The binder covered a patch of a NUDIX hydrolase from Bacteroidota where lysines and arginines on the strands lie alongside the start of a helix and several loops.

Target sequence: MAKQNVSLKARLILYYKGQILLLKQTKPNGGNYTLVGGNVESDESAKQSLIRESFEEAGITIREEDLHLVHVRHKLDEDKHRIVLYFKAYKWEGKLKARETHKFKEAEWFFLEELPKNLTNTVRHVLDEYRKGHLYSEFTDLKGRPSVAVTAPKKTEPGLSTKTERPVPDKKPKTKDGKGK

Starting binder: QLKLTESQFGMPKSPQSFLDDIEKKYGKNSLVYKVAKEVMDEAVYLGVIDDADFEPDDFKKGVRLINERMAQV

Computed backbone of the complex, before any changes:
Amino acid sequence: MAKQNVSLKARLILYYKGQILLLKQTKPNGGNYTLVGGNVESDESAKQSLIRESFEEAGITIREEDLHLVHVRHKLDEDKHRIVLYFKAYKWEGKLKARETHKFKEAEWFFLEELPKNLTNTVRHVLDEYRKGHLYSEFTDLKGRPSVAVTAPKKTEPGLSTKTERPVPDKKPKTKDGKGK
Amino acid sequence: QLKLTESQFGMPKSPQSFLDDIEKKYGKNSLVYKVAKEVMDEAVYLGVIDDADFEPDDFKKGVRLINERMAQV
């Protein structure tokens, strides 16, 4: 009888005026855009992990109370359950730039309706499910297994540009003039 | 019959880097590279192999899936 193995990761949907932050991997690491984040270590919570990863990868500091869970992905492998928690944030401190330059060559903002073609397939799937209002997805069960979707209530968010001056990012995102989705 | 082993590769960081390693070792026109590309592209598309969070278990699975396909050709 095999023992259950579980891996836990946390990923960031950093939101600004209808846009999210993506990191472009160097070619040896895949050459695609992906989300900030990674493994949750044994001595930290998922939010603490994401705060640490946000600084290491993108040079920003996010307060724990500004992280809001918006999606969970469960991938079932033969011997392992993989859980990825996706947190949304609207506020941060620090100068945003791609760090860990052996892994990431740039950080860039994209409108949710204009995601890049070279986005990792996993992140594309998750963002599609998130936009449908689904709390949960099982990407790897597209055939032969039931897919269970749980719709999360959407919360009305205050305008980010009205209360908090954000640090200037390395790359300025495109601004949508109050017609965001 | 050609059979890939994990020890031939330096724990690739992504599906693409794994394919690049195979291409480098065997050549772009080799049967093993063509099979590997089909297998890995399909596995990523179906979510069997995670391209955003590629782990050693994904690499092990990739090797196994390629070898299984190679045994069928």

Nothing was assayed; all structures and effects on binding were model predictions. At the start, the loop between the binder's second and third helices lay across target Lys9, Arg11, Arg82 and Thr120 to Thr122. Each mutant was compared with the parent, the best design up to that point.

## Mutant 1

Where V44I + L46A + V48I was made, predicted affinity climbed. Binder positions 44 and 48 kept their backbone hydrogen bonds to target Asn121 and Lys75, and the longer Ile48 now rested against target Phe139. Ala46, like the leucine before it, only grazed the target. The added hydrophobic contact may have helped, though no edit was tested alone. This became the parent.

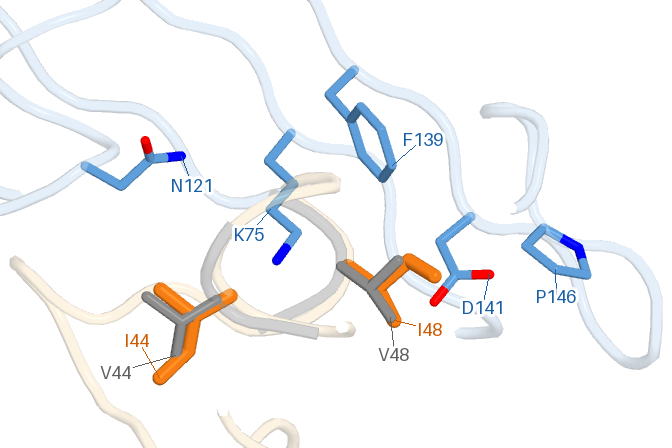
V48I and V44I near target Lys75, Asn121 and Phe139, with the old binder laid onto the new pose, old side chains gray, new ones orange and target residues blue. Only one of the repeated predictions is pictured each time, with dashes for its possible hydrogen bonds; the text counts only contacts that most of the models share.

## Mutant 2

The Q16A + D51H + R64K variant looked like a far worse binder in the prediction, which could not place it reliably. Binder Asp51 had hydrogen-bonded to the backbone of target Asn121 and Thr122, at the start of a helix, where exposed amides generally welcome a carboxylate. Losing that fit was a likely cause, although binder Arg64 had also paired with target Glu78. The parent stayed.

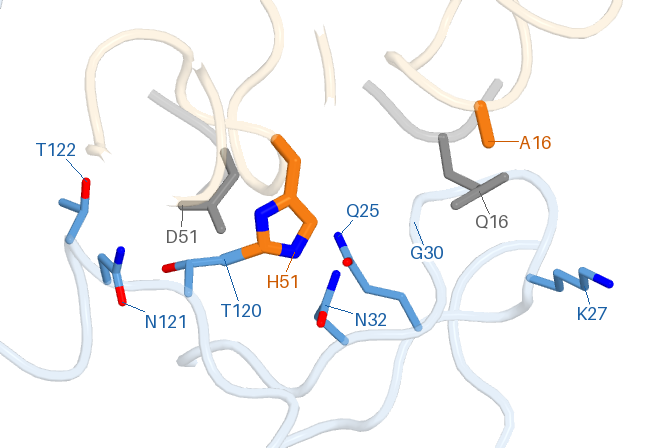
D51H and Q16A with target Lys27, Gly30, Asn121 and Thr122.

## Mutant 3

If I48L + A52D were made, binding would probably be improved, according to the model. Binder Ala52 had sat against target Thr120 and Thr122, its backbone bonded to Arg11. Asp52 kept all this and added a salt bridge to target Arg11, hydrogen bonds to Thr34 and Thr120, and contact with Val123. Leu48 traded target Phe139 for Pro146. Supplying an acid to that polar pocket seemed the likelier source of the gain. Both edits were carried forward.

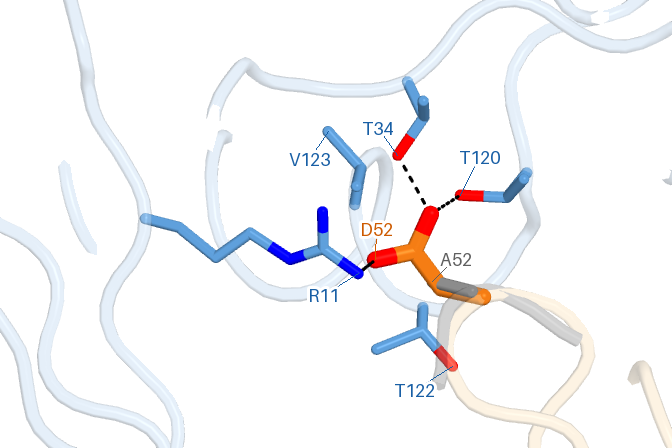
A52D among target Arg11, Thr34, Thr120, Thr122 and Val123.

## Mutant 4

Predicted affinity after D50Q + E68Y stood far below the parent's, and no dependable complex emerged. Binder Asp50 had formed a salt bridge with target Arg82 and a hydrogen bond with Thr122; glutamine is longer and lacks the charge. Glu68, in the binder's third helix, had no lasting contact, so suspicion fell mainly on D50Q. Neither edit was kept.

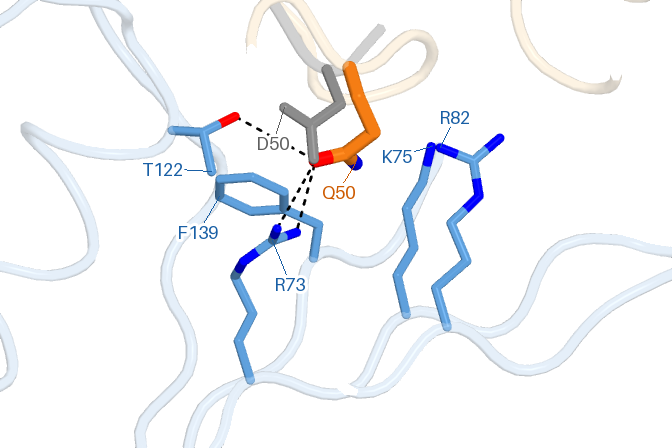
D50Q with target Arg73, Lys75, Arg82 and Thr122.

## Mutant 5

Modelled binding with L48G + D51E worsened sharply. Gly48 had no side chain to replace the leucine's contact with target Pro146. Glu51 reached target Asn32 and still bonded to the Asn121 backbone, but lost the bond to Thr122, and binder Asp50 parted from target Arg82. Charge alone seemed insufficient at position 51, though the glycine may also have loosened the loop. The parent was unchanged.

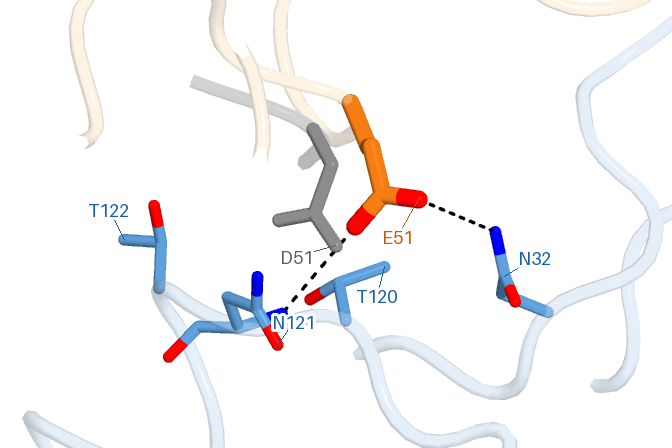
D51E beside target Asn32, Thr120, Asn121 and Thr122.

## Mutant 6

Where S14G + L48I + E55D was made, computed affinity dropped. Binder Ser14 had only brushed the target, and Ile48 moved from target Pro146 to Asp141. The shorter Asp55 kept its salt bridges to target Lys80 and Arg82 but no longer lay along Arg82, while binder Asp50 lost its bridge to that arginine. A weaker hold on Arg82 may explain the drop. The edits were discarded.

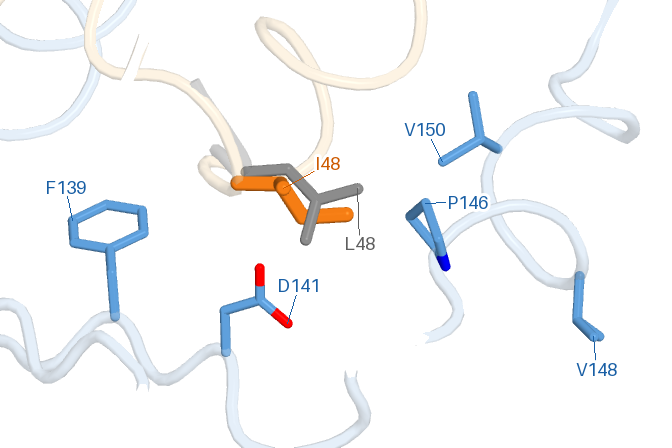
L48I near target Phe139, Asp141 and Pro146.

## Mutant 7

The S14Y + D50P + L65Y variant was predicted to bind far worse than the parent, with no trustworthy placement. Proline removed the carboxylate that had linked binder position 50 to target Arg82 and Thr122, and would also constrain the loop. Neither tyrosine replaced a substantial contact, although their bulk could have contributed. The parent was retained.

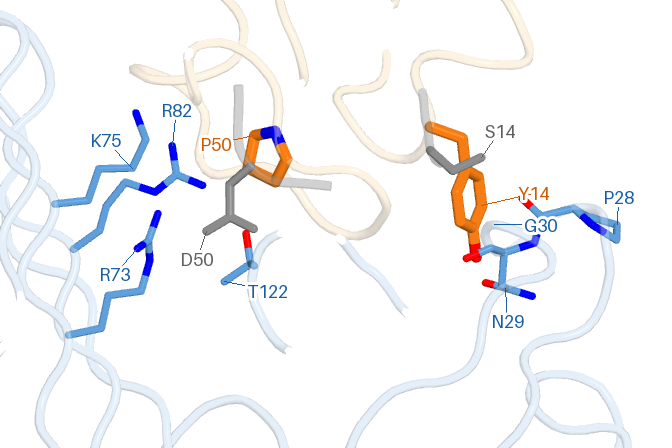
D50P and S14Y, laid onto the earlier design's pose, with target Pro28, Asn29, Arg82 and Thr122.

## Mutant 8

With Q16N + M70L, the model expected binding to be improved. In the binder's first helix, Gln16 had merely skimmed target Gly30, whereas the shorter Asn16 hydrogen-bonded to its backbone. Binder Ser17 also gained a bond to the target Pro28 backbone, and binder Asp58 a salt bridge to target Lys75. Position 70 stayed clear of the target, so better anchoring of the first helix was the simpler explanation. This became the parent.

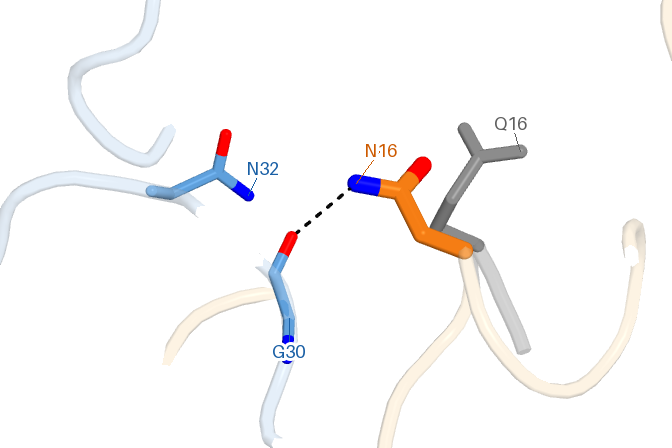
Q16N next to target Gly30 and Asn32.

## Mutant 9

Computed affinity after D53F + E55M + D57N fell far below the parent's, and the binder's position became uncertain. Binder Asp53 had paired with target Lys9 and Arg11, and Glu55 with Lys9, Lys80 and Arg82. Hydrophobic replacements could not form those salt bridges, which probably outweighed any relief from neutralizing binder Asp57 near target Asp77 and Asp79. Nothing was carried forward.

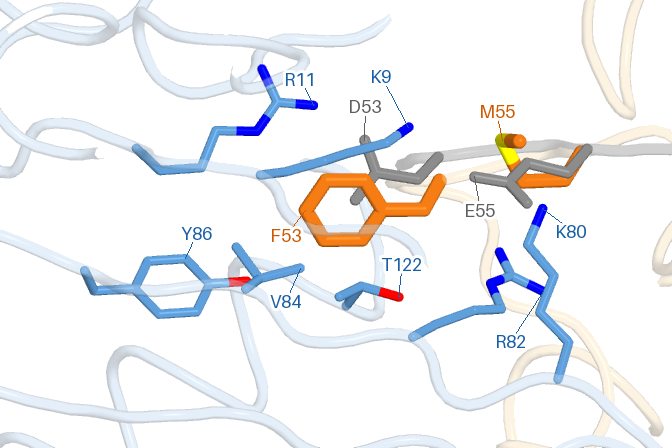
D53F and E55M, laid onto the earlier design's pose, with target Lys9, Arg11, Lys80 and Arg82.

## Mutant 10

Predicted binding with Y45E + G47Q + K61H improved. Binder Gly47 had scarcely met the target. Gln47 hydrogen-bonded to target Arg73, lay against His125 and Phe139, and made a backbone-to-backbone bond with Thr140. Glu45 gave up the tyrosine's contact with target Glu157, and His61 shed both the lysine's salt bridges to target Asp77 and Asp141 and its repulsion from Lys75. Gln47 was the most visible gain, but the pose also shifted, so the credit could not be assigned. This became the parent.

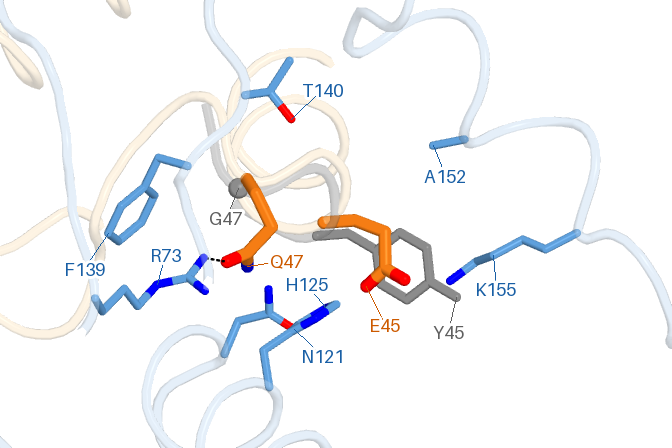
G47Q and Y45E with target Arg73, Asn121, His125, Phe139 and Thr140.

## Mutant 11

Where N16Q + D50S + D52N was made, predicted affinity plunged and no binding mode could be trusted. Binder Asp50 and Asp52 had paired with target Arg82 and Arg11. Serine and asparagine can hydrogen-bond but carry no charge, which probably mattered here. Glutamine had been tolerated at binder position 16 earlier, making that reversion a less likely cause. The parent stayed.

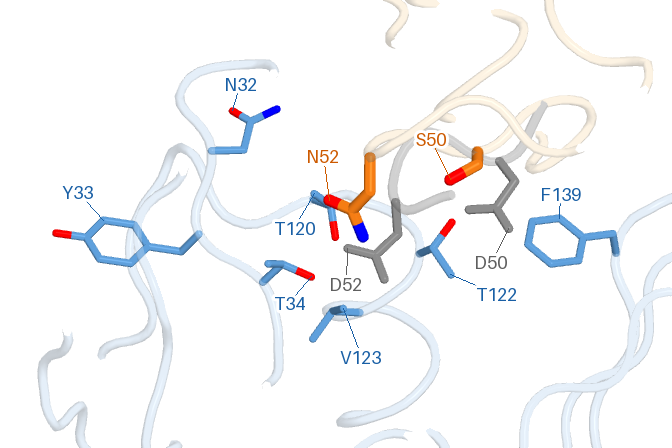
D52N and D50S, laid onto the earlier design's pose, with target Thr34, Thr120, Thr122 and Phe139.

## Mutant 12

The D51F + D57E variant looked like a far worse binder to the model, which found no convincing complex. Phenylalanine could not reproduce the hydrogen bonds from binder Asp51 to target Asn121 and Thr122. D57E preserved the charge but lengthened a side chain that had paired with target Lys75 close to Asp77 and Glu78. D51F seemed the more disruptive edit, and both were dropped.

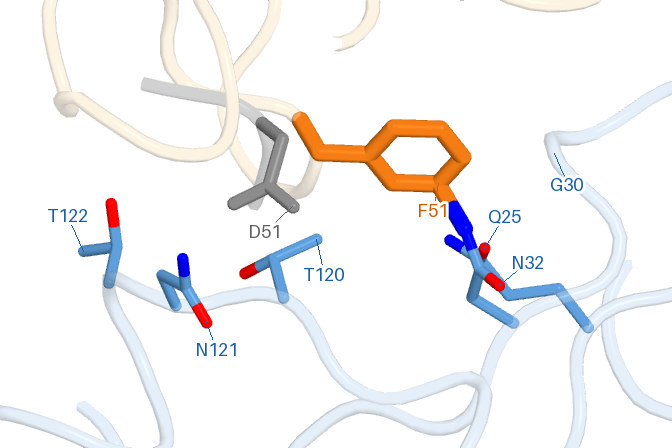
D51F facing target Thr120, Asn121 and Thr122.

## Mutant 13

If Q47E + L48T + D52E were made, modelled binding would probably be compromised. Binder Glu47 gained a salt bridge to target Arg73 but lost Phe139, while Thr48 still touched target Thr140. Glu52 kept the aspartate's partners and added a bond to the target Leu35 backbone. Binder Asp57 and Asp58 each came near another target acid, but the contacts did not clearly explain the decline. The parent was kept.

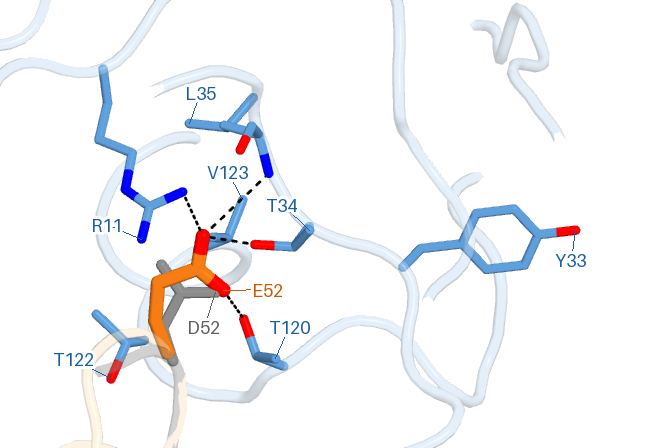
D52E among target Arg11, Thr34, Leu35, Thr120 and Thr122.

## Mutant 14

Expected affinity after E45Y + D53N + E55D stood far below the parent's. Binder position 45 only brushed target Asn121 either way. Asn53 kept a hydrogen bond to target Arg11 but lost both salt bridges and the backbone bond to Arg82. Asp55 no longer reached target Lys9 or lay along Arg82. Lys9 thus lost both acidic partners, a plausible reason for the fall. The edits were not kept.

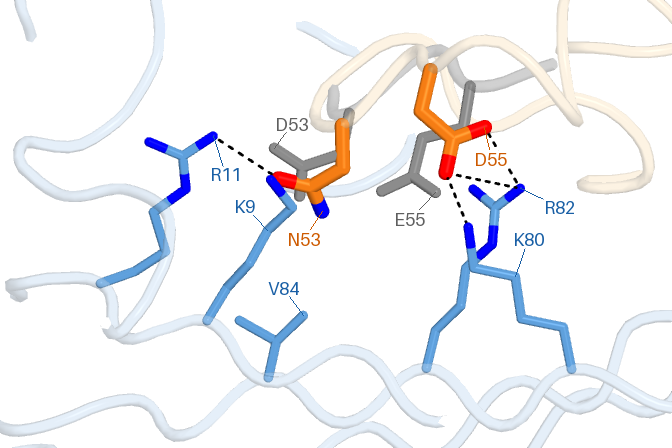
D53N and E55D with target Lys9, Arg11, Lys80 and Arg82.

## Mutant 15

Computed binding with E42A + D51G worsened greatly, leaving no reliable pose. Glu42, in the binder's second helix, had made no stable contact. Glycine removed the side chain that had tied binder position 51 to target Asn121 and Thr122, making it the likelier cause. The parent stayed.

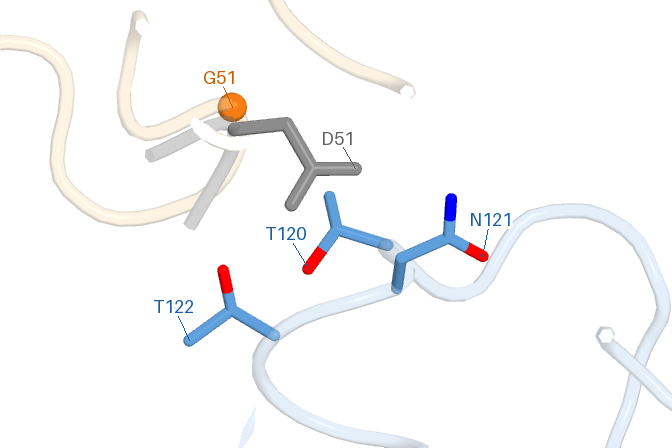
D51G beside target Thr120, Asn121 and Thr122.

## The final design

Mutant 10 was the best overall, predicted to bind far better than the starting design, with a confidently modelled interface. Relative to the start, it carried Q16N + V44I + Y45E + L46A + G47Q + V48L + A52D + K61H + M70L.

Final binder: QLKLTESQFGMPKSPNSFLDDIEKKYGKNSLVYKVAKEVMDEAIEAQLIDDDDFEPDDFKHGVRLINERLAQV

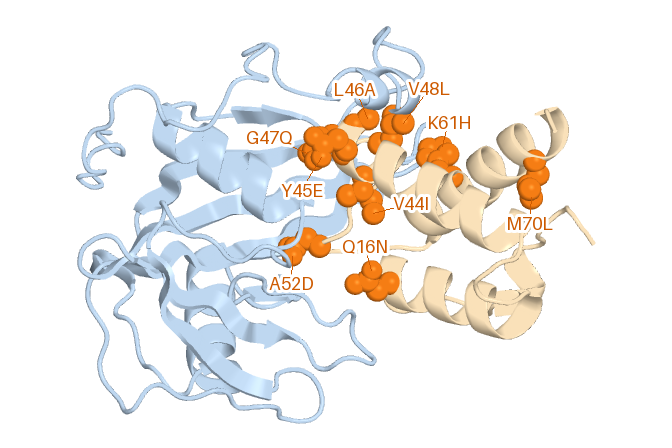
The final complex, with the target pale blue, the binder pale orange and side chains that differ from the start as orange spheres.

## What the target wants

The predictions favored an acidic binder loop: Asp50 for target Arg82 and Thr122, Asp51 for the backbone of Asn121 and Thr122, Asp52 for Arg11, Thr34 and Thr120, Asp53 for Lys9 and Arg11, and the longer Glu55 for Lys9, Lys80 and Arg82.

Around that core, they favored binder Gln47 against target Arg73, His125 and Phe139, a hydrophobic side chain such as leucine at binder position 48, and Asn16 bonded to the target Gly30 backbone. In the final model, binder Asp57 and Asp58 also paired with target Lys75, and binder Lys60 with target Glu78.

The edits to avoid were those that neutralized the loop's acids, replaced them with bulky groups, proline or glycine, or swapped aspartate and glutamate at positions 51, 52 or 55. Every mutant with such an edit was predicted to bind worse, although each carried other edits too, so the pattern was firmer than the case against any single substitution.